# Side-chain requirements of a minibinder against an NTF2 family protein

A binder that lies across β-strands must cover their nonpolar side chains while accommodating the polar groups among them. Here that problem was posed by a nuclear transport factor 2 family protein from a Chloroflexota bacterium, whose site mixed aliphatic, aromatic and acidic residues.

Target sequence: MPMMTVRGRVQGTRTARASEGVAMSEHPNVALVRRGYEAFANGDAETLAELIAEDAVWHVGGRNLFTDTYRGREAIFTYFRKLRDFTNETIAVEVHDVLANDEHAVALVHMTGRRARNELDSLATTSFHMRDGRVTEAWTFHENQYAADEFFSYRKHSQDRMP

Starting 70-residue minibinder: MSNSWEEIFRQLIEAFKEARDRARRKGNKKALRETRRFYRLALKQVKKFKDEGDARPEYDELQRLIREVR

Predicted complex (target, then binder):
Amino acid sequence: MPMMTVRGRVQGTRTARASEGVAMSEHPNVALVRRGYEAFANGDAETLAELIAEDAVWHVGGRNLFTDTYRGREAIFTYFRKLRDFTNETIAVEVHDVLANDEHAVALVHMTGRRARNELDSLATTSFHMRDGRVTEAWTFHENQYAADEFFSYRKHSQDRMP
Amino acid sequence: MSNSWEEIFRQLIEAFKEARDRARRKGNKKALRETRRFYRLALKQVKKFKDEGDARPEYDELQRLIREVR
Repeated sequence: MPMMTVRGRVQGTRTARASEGVAMSEHPNVALVRRGYEAFANGDAETLAELIAEDAVWHVGGRNLFTDTYRGREAIFTYFRKLRDFTNETIAVEVHDVLANDEHAVALVHMTGRRARNELDSLATTSFHMRDGRVTEAWTFHENQYAADEFFSYRKHSQDRMP
Repeated sequence: MSNSWEEIFRQLIEAFKEARDRARRKGNKKALRETRRFYRLALKQVKKFKDEGDARPEYDELQRLIREVR
């Protein structure tokens, strides 16, 4: 288990409550990215639309059914929906850490999912470009890309051409 | 306020040190190895940005710190 418990030291932060303008304990884009992962997990397209720029670009690596560069919010949401469908809604993301400033963010996550008898259990990272409190570009990378490619490449039930 | 990848690398360095030091204080070798895995992956992810904003020294520092974990 990573040192996820460190994030639980809320009391140790004694972070500015209520200094409302600026004295936040962490950069606002950290909270934004965390909200994004929660919205993804819940299929909350409305919240995702607030957090992802209309002209955003999402780069998905590897060599699998989902590998592509998705341009524009609509294409990105189609990709998210297909991930959920592909895994029978079992895809889940546990956020380990998020680092951010005004223009960049990096999320360290543990991604899991199931499809038939196959399981995904992967550490992954996503880097983001941010502008005006929205994601404008993202790159996702798995620790074991071969295992991720194997999981995301099964085609037995559907030969739909997704790319 | 810093908006460069250099600042993100510095945040990664501090986050790694905190996680490393906490795992060491507890004598939790499994947590230490898992911390190394996460931050090595983070390093690979951000590698392409090390030359943006002159972040190469911070990238090299993080790499060195991760390599020193046993």

Nothing was measured in the laboratory: all structures and effects were computed. Each mutant was compared with the baseline, the best design up to that point.

## 1. p.Gln11Trp

The binder received p.Gln11Trp, and the predicted outcome was a large decline in binding. Gln11, in helix 1, had rested on target Leu99 and hydrogen-bonded to the Ala100 backbone. The mutant could not be placed reliably, perhaps because a rigid indole was too bulky there.

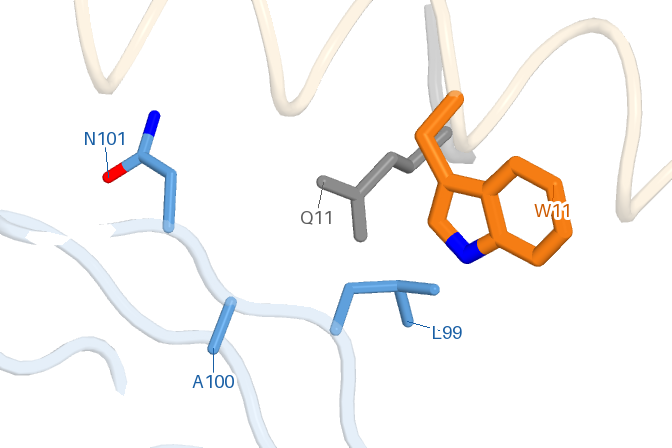
Binder p.Gln11Trp near target Leu99, Ala100 and Asn101, with the old side chain gray, the new one orange and target residues blue. Only one of the repeated predictions is pictured each time, with dashes for its possible hydrogen bonds; only those that persist from model to model count as bonds in the text.

## 2. p.Leu12Phe

With p.Leu12Phe, predicted binding moved sharply downward. Leu12 of helix 1 had also touched target Leu99, and the mutant's position was uncertain. Both side chains are hydrophobic, so shape was the likelier problem.

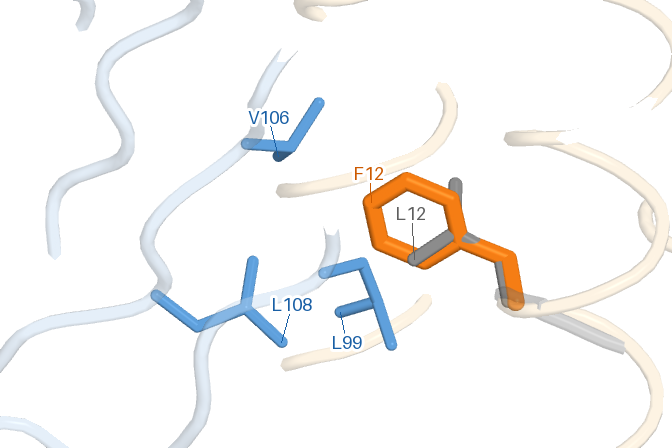
Binder p.Leu12Phe near target Leu99, Val106 and Leu108.

## 3. p.Arg22Trp and p.Phe38Gly

When the binder took on p.Arg22Trp and p.Phe38Gly, its modelled engagement was severely impaired. Arg22 of helix 1 had no persistent target contact, whereas Phe38 of helix 2 had covered target His96, Leu108, Val109 and Leu123. No dependable pose emerged. Glycine removes that cover and destabilizes helices, a plausible cause, although neither mutation was isolated.

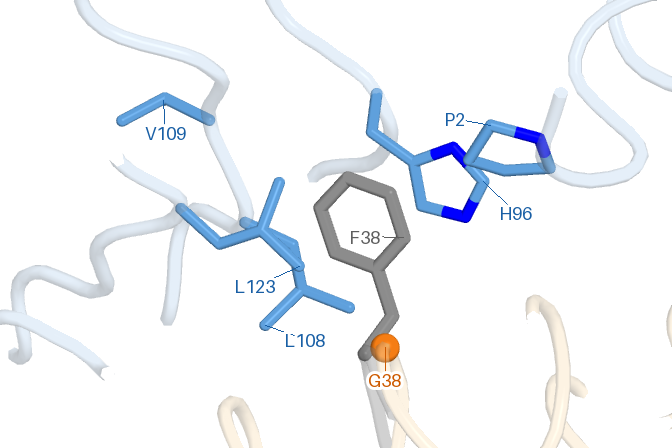
Binder p.Phe38Gly near target His96, Leu108, Val109 and Leu123.

## 4. p.Leu41Tyr

The computed call on p.Leu41Tyr was strongly unfavorable. Leu41 of helix 2 had nestled among target Leu123, Ala124, Thr125, Phe141, His142 and Glu143. The mutant lacked a settled placement, suggesting that this enclosed spot suited leucine better than a polar ring.

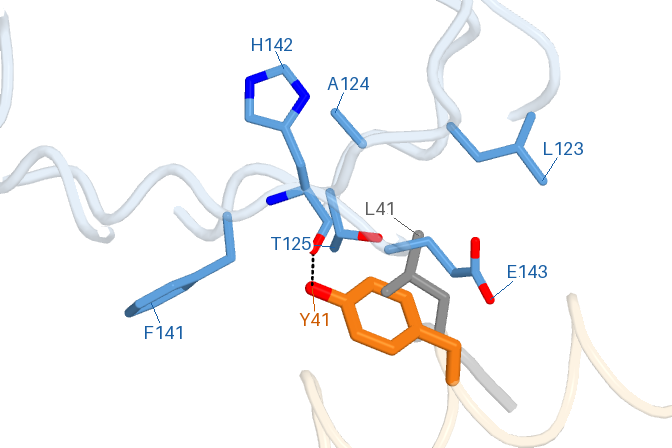
Binder p.Leu41Tyr among target Leu123 to Thr125 and Phe141 to Glu143.

## 5. p.Ser2Thr

Introducing p.Ser2Thr produced essentially no change in predicted binding, and the baseline was kept. In the binder's N-terminal loop, position 2 lost its backbone hydrogen bond to target Asn101, while neighboring Asn3 lost contacts with target Asn101, Glu103 and His104. These contacts apparently contributed little.

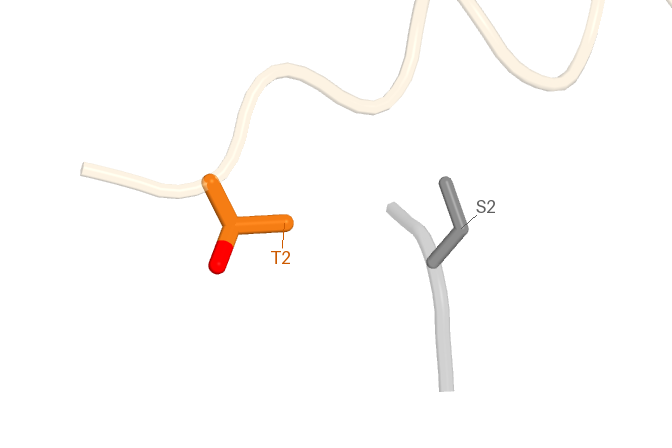
Close-up of binder p.Ser2Thr, with no target residue near enough to be drawn.

## 6. p.Ser4His

For p.Ser4His, the predicted direction of binding was downward. His4 kept the loop's backbone hydrogen bond from this position to target Asn101, and it newly touched and hydrogen-bonded to Glu103. Binder Ser2 and Asn3 lost their bonds to Asn101, but similar losses had been harmless in mutant 5, leaving the decline unexplained.

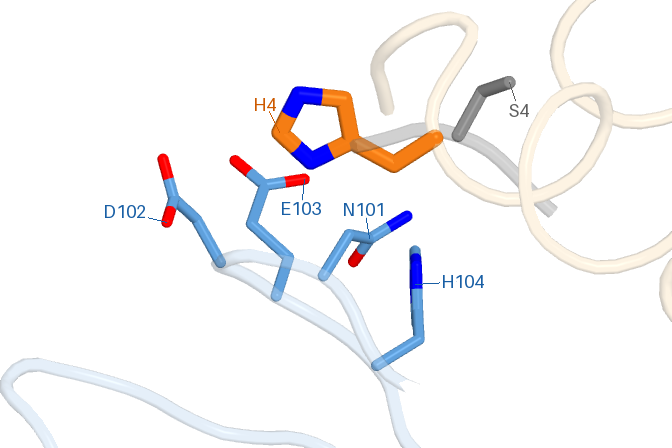
Binder p.Ser4His beside target Asn101 to His104.

## 7. p.Arg37Tyr and p.Leu41His

With p.Arg37Tyr and p.Leu41His together, modelled engagement was impaired. Arg37 of helix 2 had lain against target Leu123 and formed a salt bridge with Glu143. The mutant's placement was unresolved. Losing that charge or putting a polar ring in Leu41's enclosed spot could each have been responsible.

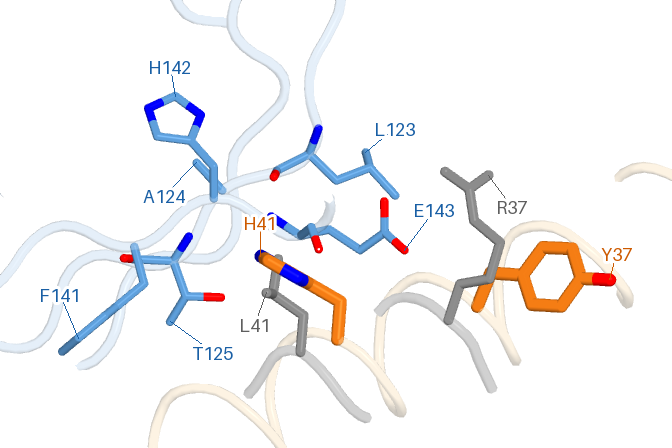
Binder p.Arg37Tyr and p.Leu41His near target Leu123 to Thr125 and Phe141 to Glu143.

## 8. p.Ala42Asp

Evaluation of p.Ala42Asp gave a highly unfavorable prediction. The methyl group of Ala42, in helix 2, had met target Leu108, and the mutant found no convincing pose. Burying a carboxylate against leucine probably cost hydration without supplying a polar partner.

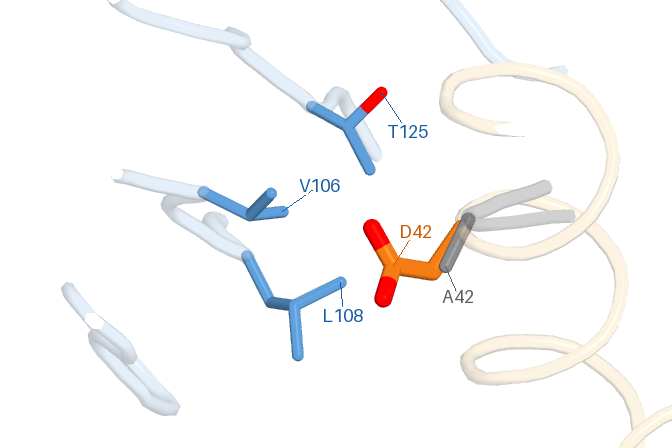
Binder p.Ala42Asp near target Val106, Leu108 and Thr125.

## 9. p.Phe38Trp

The binder received p.Phe38Trp, and the predicted outcome was an improvement. Trp38 retained the contacts with target His96, Leu108, Val109 and Leu123 and also reached His110, so the larger ring probably covered this patch more fully. Binder Arg37 gained packing against Glu143 and Phe49 against Ser127, while Tyr39 let go of target Asp97 and Leu108. This mutant became the baseline.

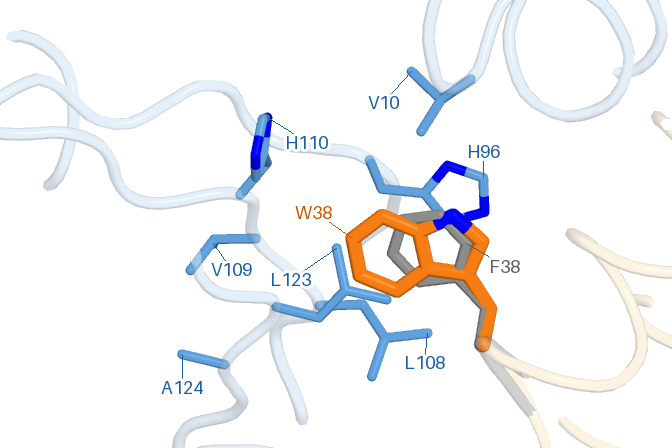
Binder p.Phe38Trp near target His96, Leu108, Val109, His110 and Leu123.

## 10. p.Glu34Arg

With p.Glu34Arg, predicted binding moved downward. Glu34 of helix 2 had no lasting target contact, whereas Arg34 hydrogen-bonded to target His110 and touched Leu123. Despite other new contacts along the helix, binder Trp38 lost His110 and Phe49 lost Ser127. The arginine may have competed with the tryptophan for His110.

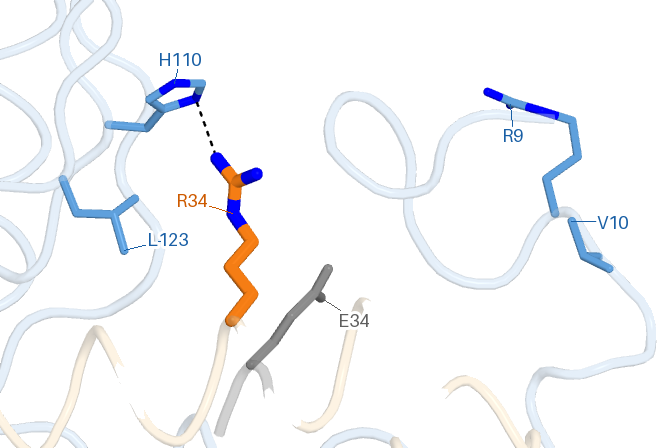
Binder p.Glu34Arg near target Arg9, Val10, His110 and Leu123.

## 11. p.Arg37Phe

When the binder took on p.Arg37Phe, its expected engagement was greatly impaired. Arg37 had contacted target Leu123 and paired with Glu143, but the mutant could not be positioned with confidence. Phenylalanine cannot form a salt bridge, which suggested that the charge mattered.

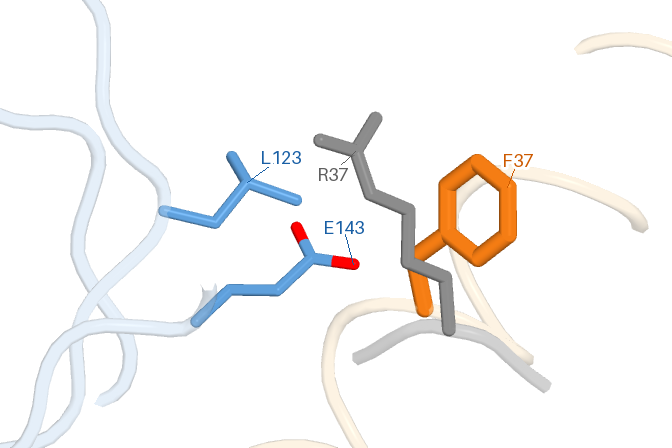
Binder p.Arg37Phe near target Leu123 and Glu143.

## 12. p.Arg22Lys and p.Trp38Phe

The computed call on p.Arg22Lys with p.Trp38Phe was unfavorable. Position 22 still had no regular target partner, and Phe38 fell short of target His110. Binder Tyr39 recovered its contacts with Asp97 and Leu108, but Gln45 lost its bond to the target Thr125 backbone. Given mutant 9, the smaller ring was the likely cause.

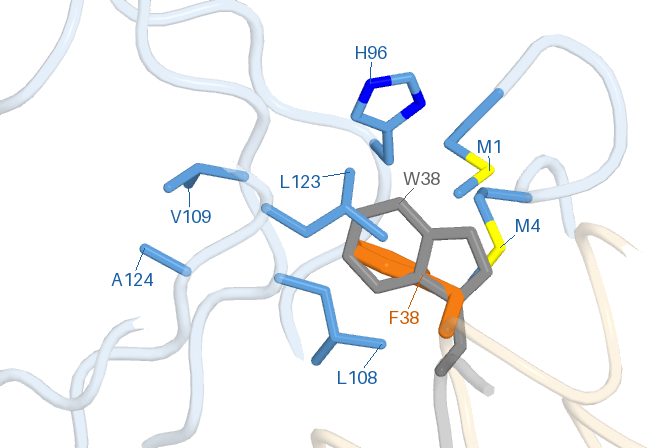
Binder p.Trp38Phe near target His96, Leu108, Val109 and Leu123.

## 13. p.Lys48Arg

Introducing p.Lys48Arg improved predicted binding, and the mutation joined Trp38 in the baseline. Both side chains at this helix 2 position lay against target Trp139, so the contacts did not explain the gain. A flat guanidinium group may stack on an indole better than lysine's amine does.

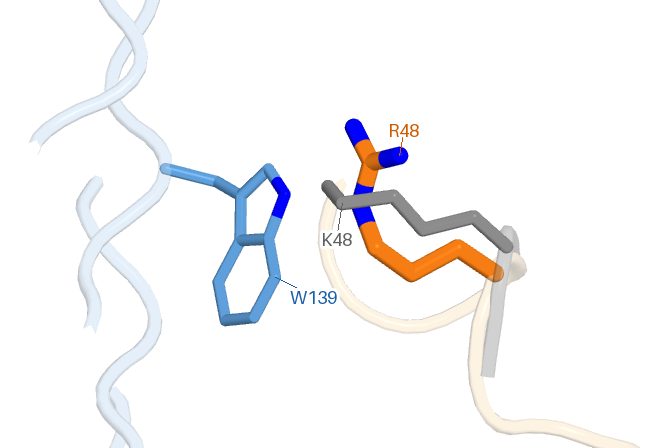
Binder p.Lys48Arg beside target Trp139.

## 14. p.Leu12Phe and p.Phe49Met

For p.Leu12Phe with p.Phe49Met, the predicted direction was steeply downward. Phe12 touched target Val106 as well as Leu99, and Met49 of helix 2 kept the contacts with target Ser127 and Trp139. Binder Leu41 and Lys44 lost target Phe141, and Gln45 exchanged its bond to the Thr125 backbone for one to the side chain. As Phe12 alone had fared poorly, its bulk may have shifted the helices; the effect of Met49 remained unknown.

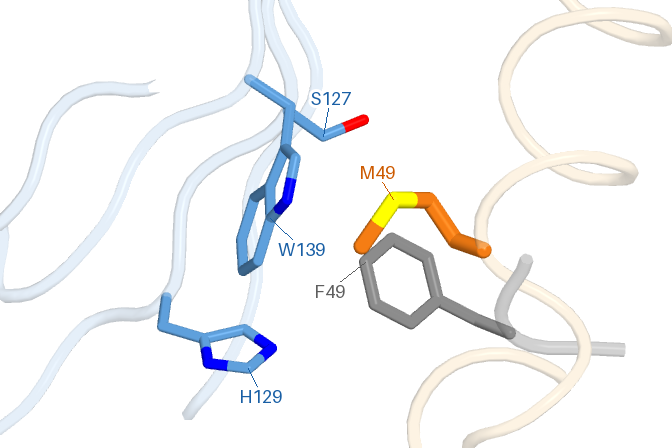
Binder p.Phe49Met near target Ser127, His129 and Trp139.

## 15. p.Gln11Met and p.Lys44Arg

With p.Gln11Met and p.Lys44Arg, modelled engagement was enhanced, and both entered the baseline. Met11 gave up the hydrogen bond to target Ala100 but lay against Leu99 and Ala100, as suits a flexible nonpolar chain. Arg44 of helix 2 kept target Phe141 and additionally touched Glu143, hydrogen-bonding to its backbone, while binder Leu41 lost Phe141. Neither mutation could be credited separately.

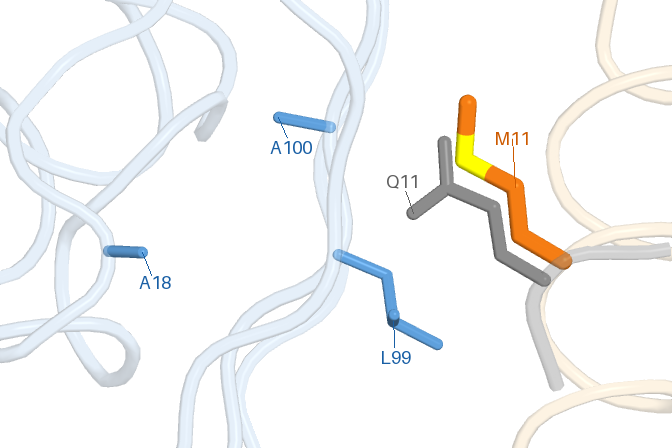
Binder p.Gln11Met near target Ala18, Leu99 and Ala100.

## 16. p.Arg37Glu

Evaluation of p.Arg37Glu gave a strongly unfavorable prediction. The salt bridge with target Glu143 gave way to neighboring negative charges. Binder Ser2, Ala42 and Arg44 also lost interactions, although Tyr39 and Leu41 gained some. Repulsion probably compounded the loss of the bridge, which no replacement for Arg37 could have formed.

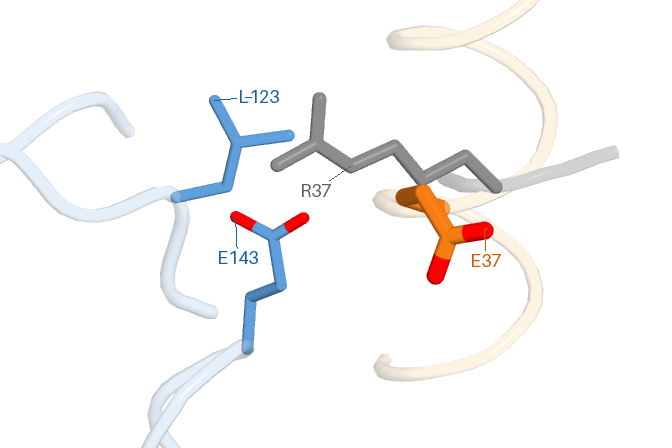
Binder p.Arg37Glu near target Leu123 and Glu143.

## The final design and the preferences of the site

Mutant 15 was the best design overall. It carried p.Gln11Met, p.Phe38Trp, p.Lys44Arg and p.Lys48Arg, and it was predicted to bind far better than the starting design, with a confidently modelled interface.

Final sequence: MSNSWEEIFRMLIEAFKEARDRARRKGNKKALRETRRWYRLALRQVKRFKDEGDARPEYDELQRLIREVR

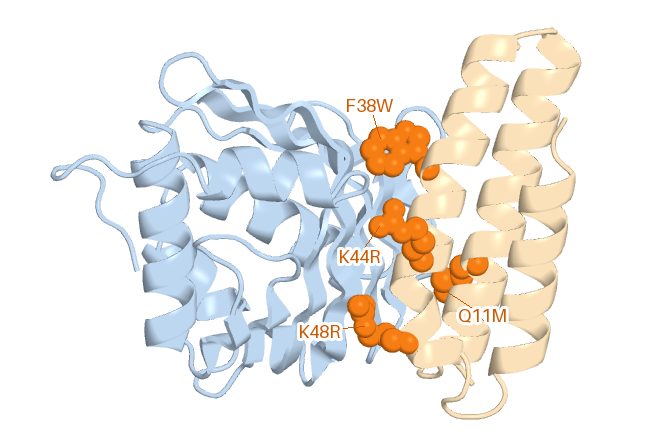
The final complex, with the target pale blue, the binder pale orange and side chains that differ from the start shown as orange spheres.

Helix 2 carried much of the interface. The predictions favored tryptophan at binder position 38 over the patch from target His96 to His110 and Leu123, leucine at the enclosed position 41, and alanine at 42 against target Leu108. They favored arginine at 37 opposite target Glu143 and at 48 against Trp139. Binder Gln45, which hydrogen-bonded to target Thr125, Ser127 and Trp139, was never varied. In helix 1, leucine was preferred to phenylalanine at position 12 beside target Leu99, while Met11 and Arg44 of helix 2 were supported only as a pair.

The predictions argued against aromatic replacements at binder positions 11, 12, 37 and 41, acidic side chains at 37 and 42, histidine at 4 and arginine at 34. Added contacts alone did not ensure a predicted gain: the site favored nonpolar side chains of matching size, flanked by arginines at its acidic and aromatic residues.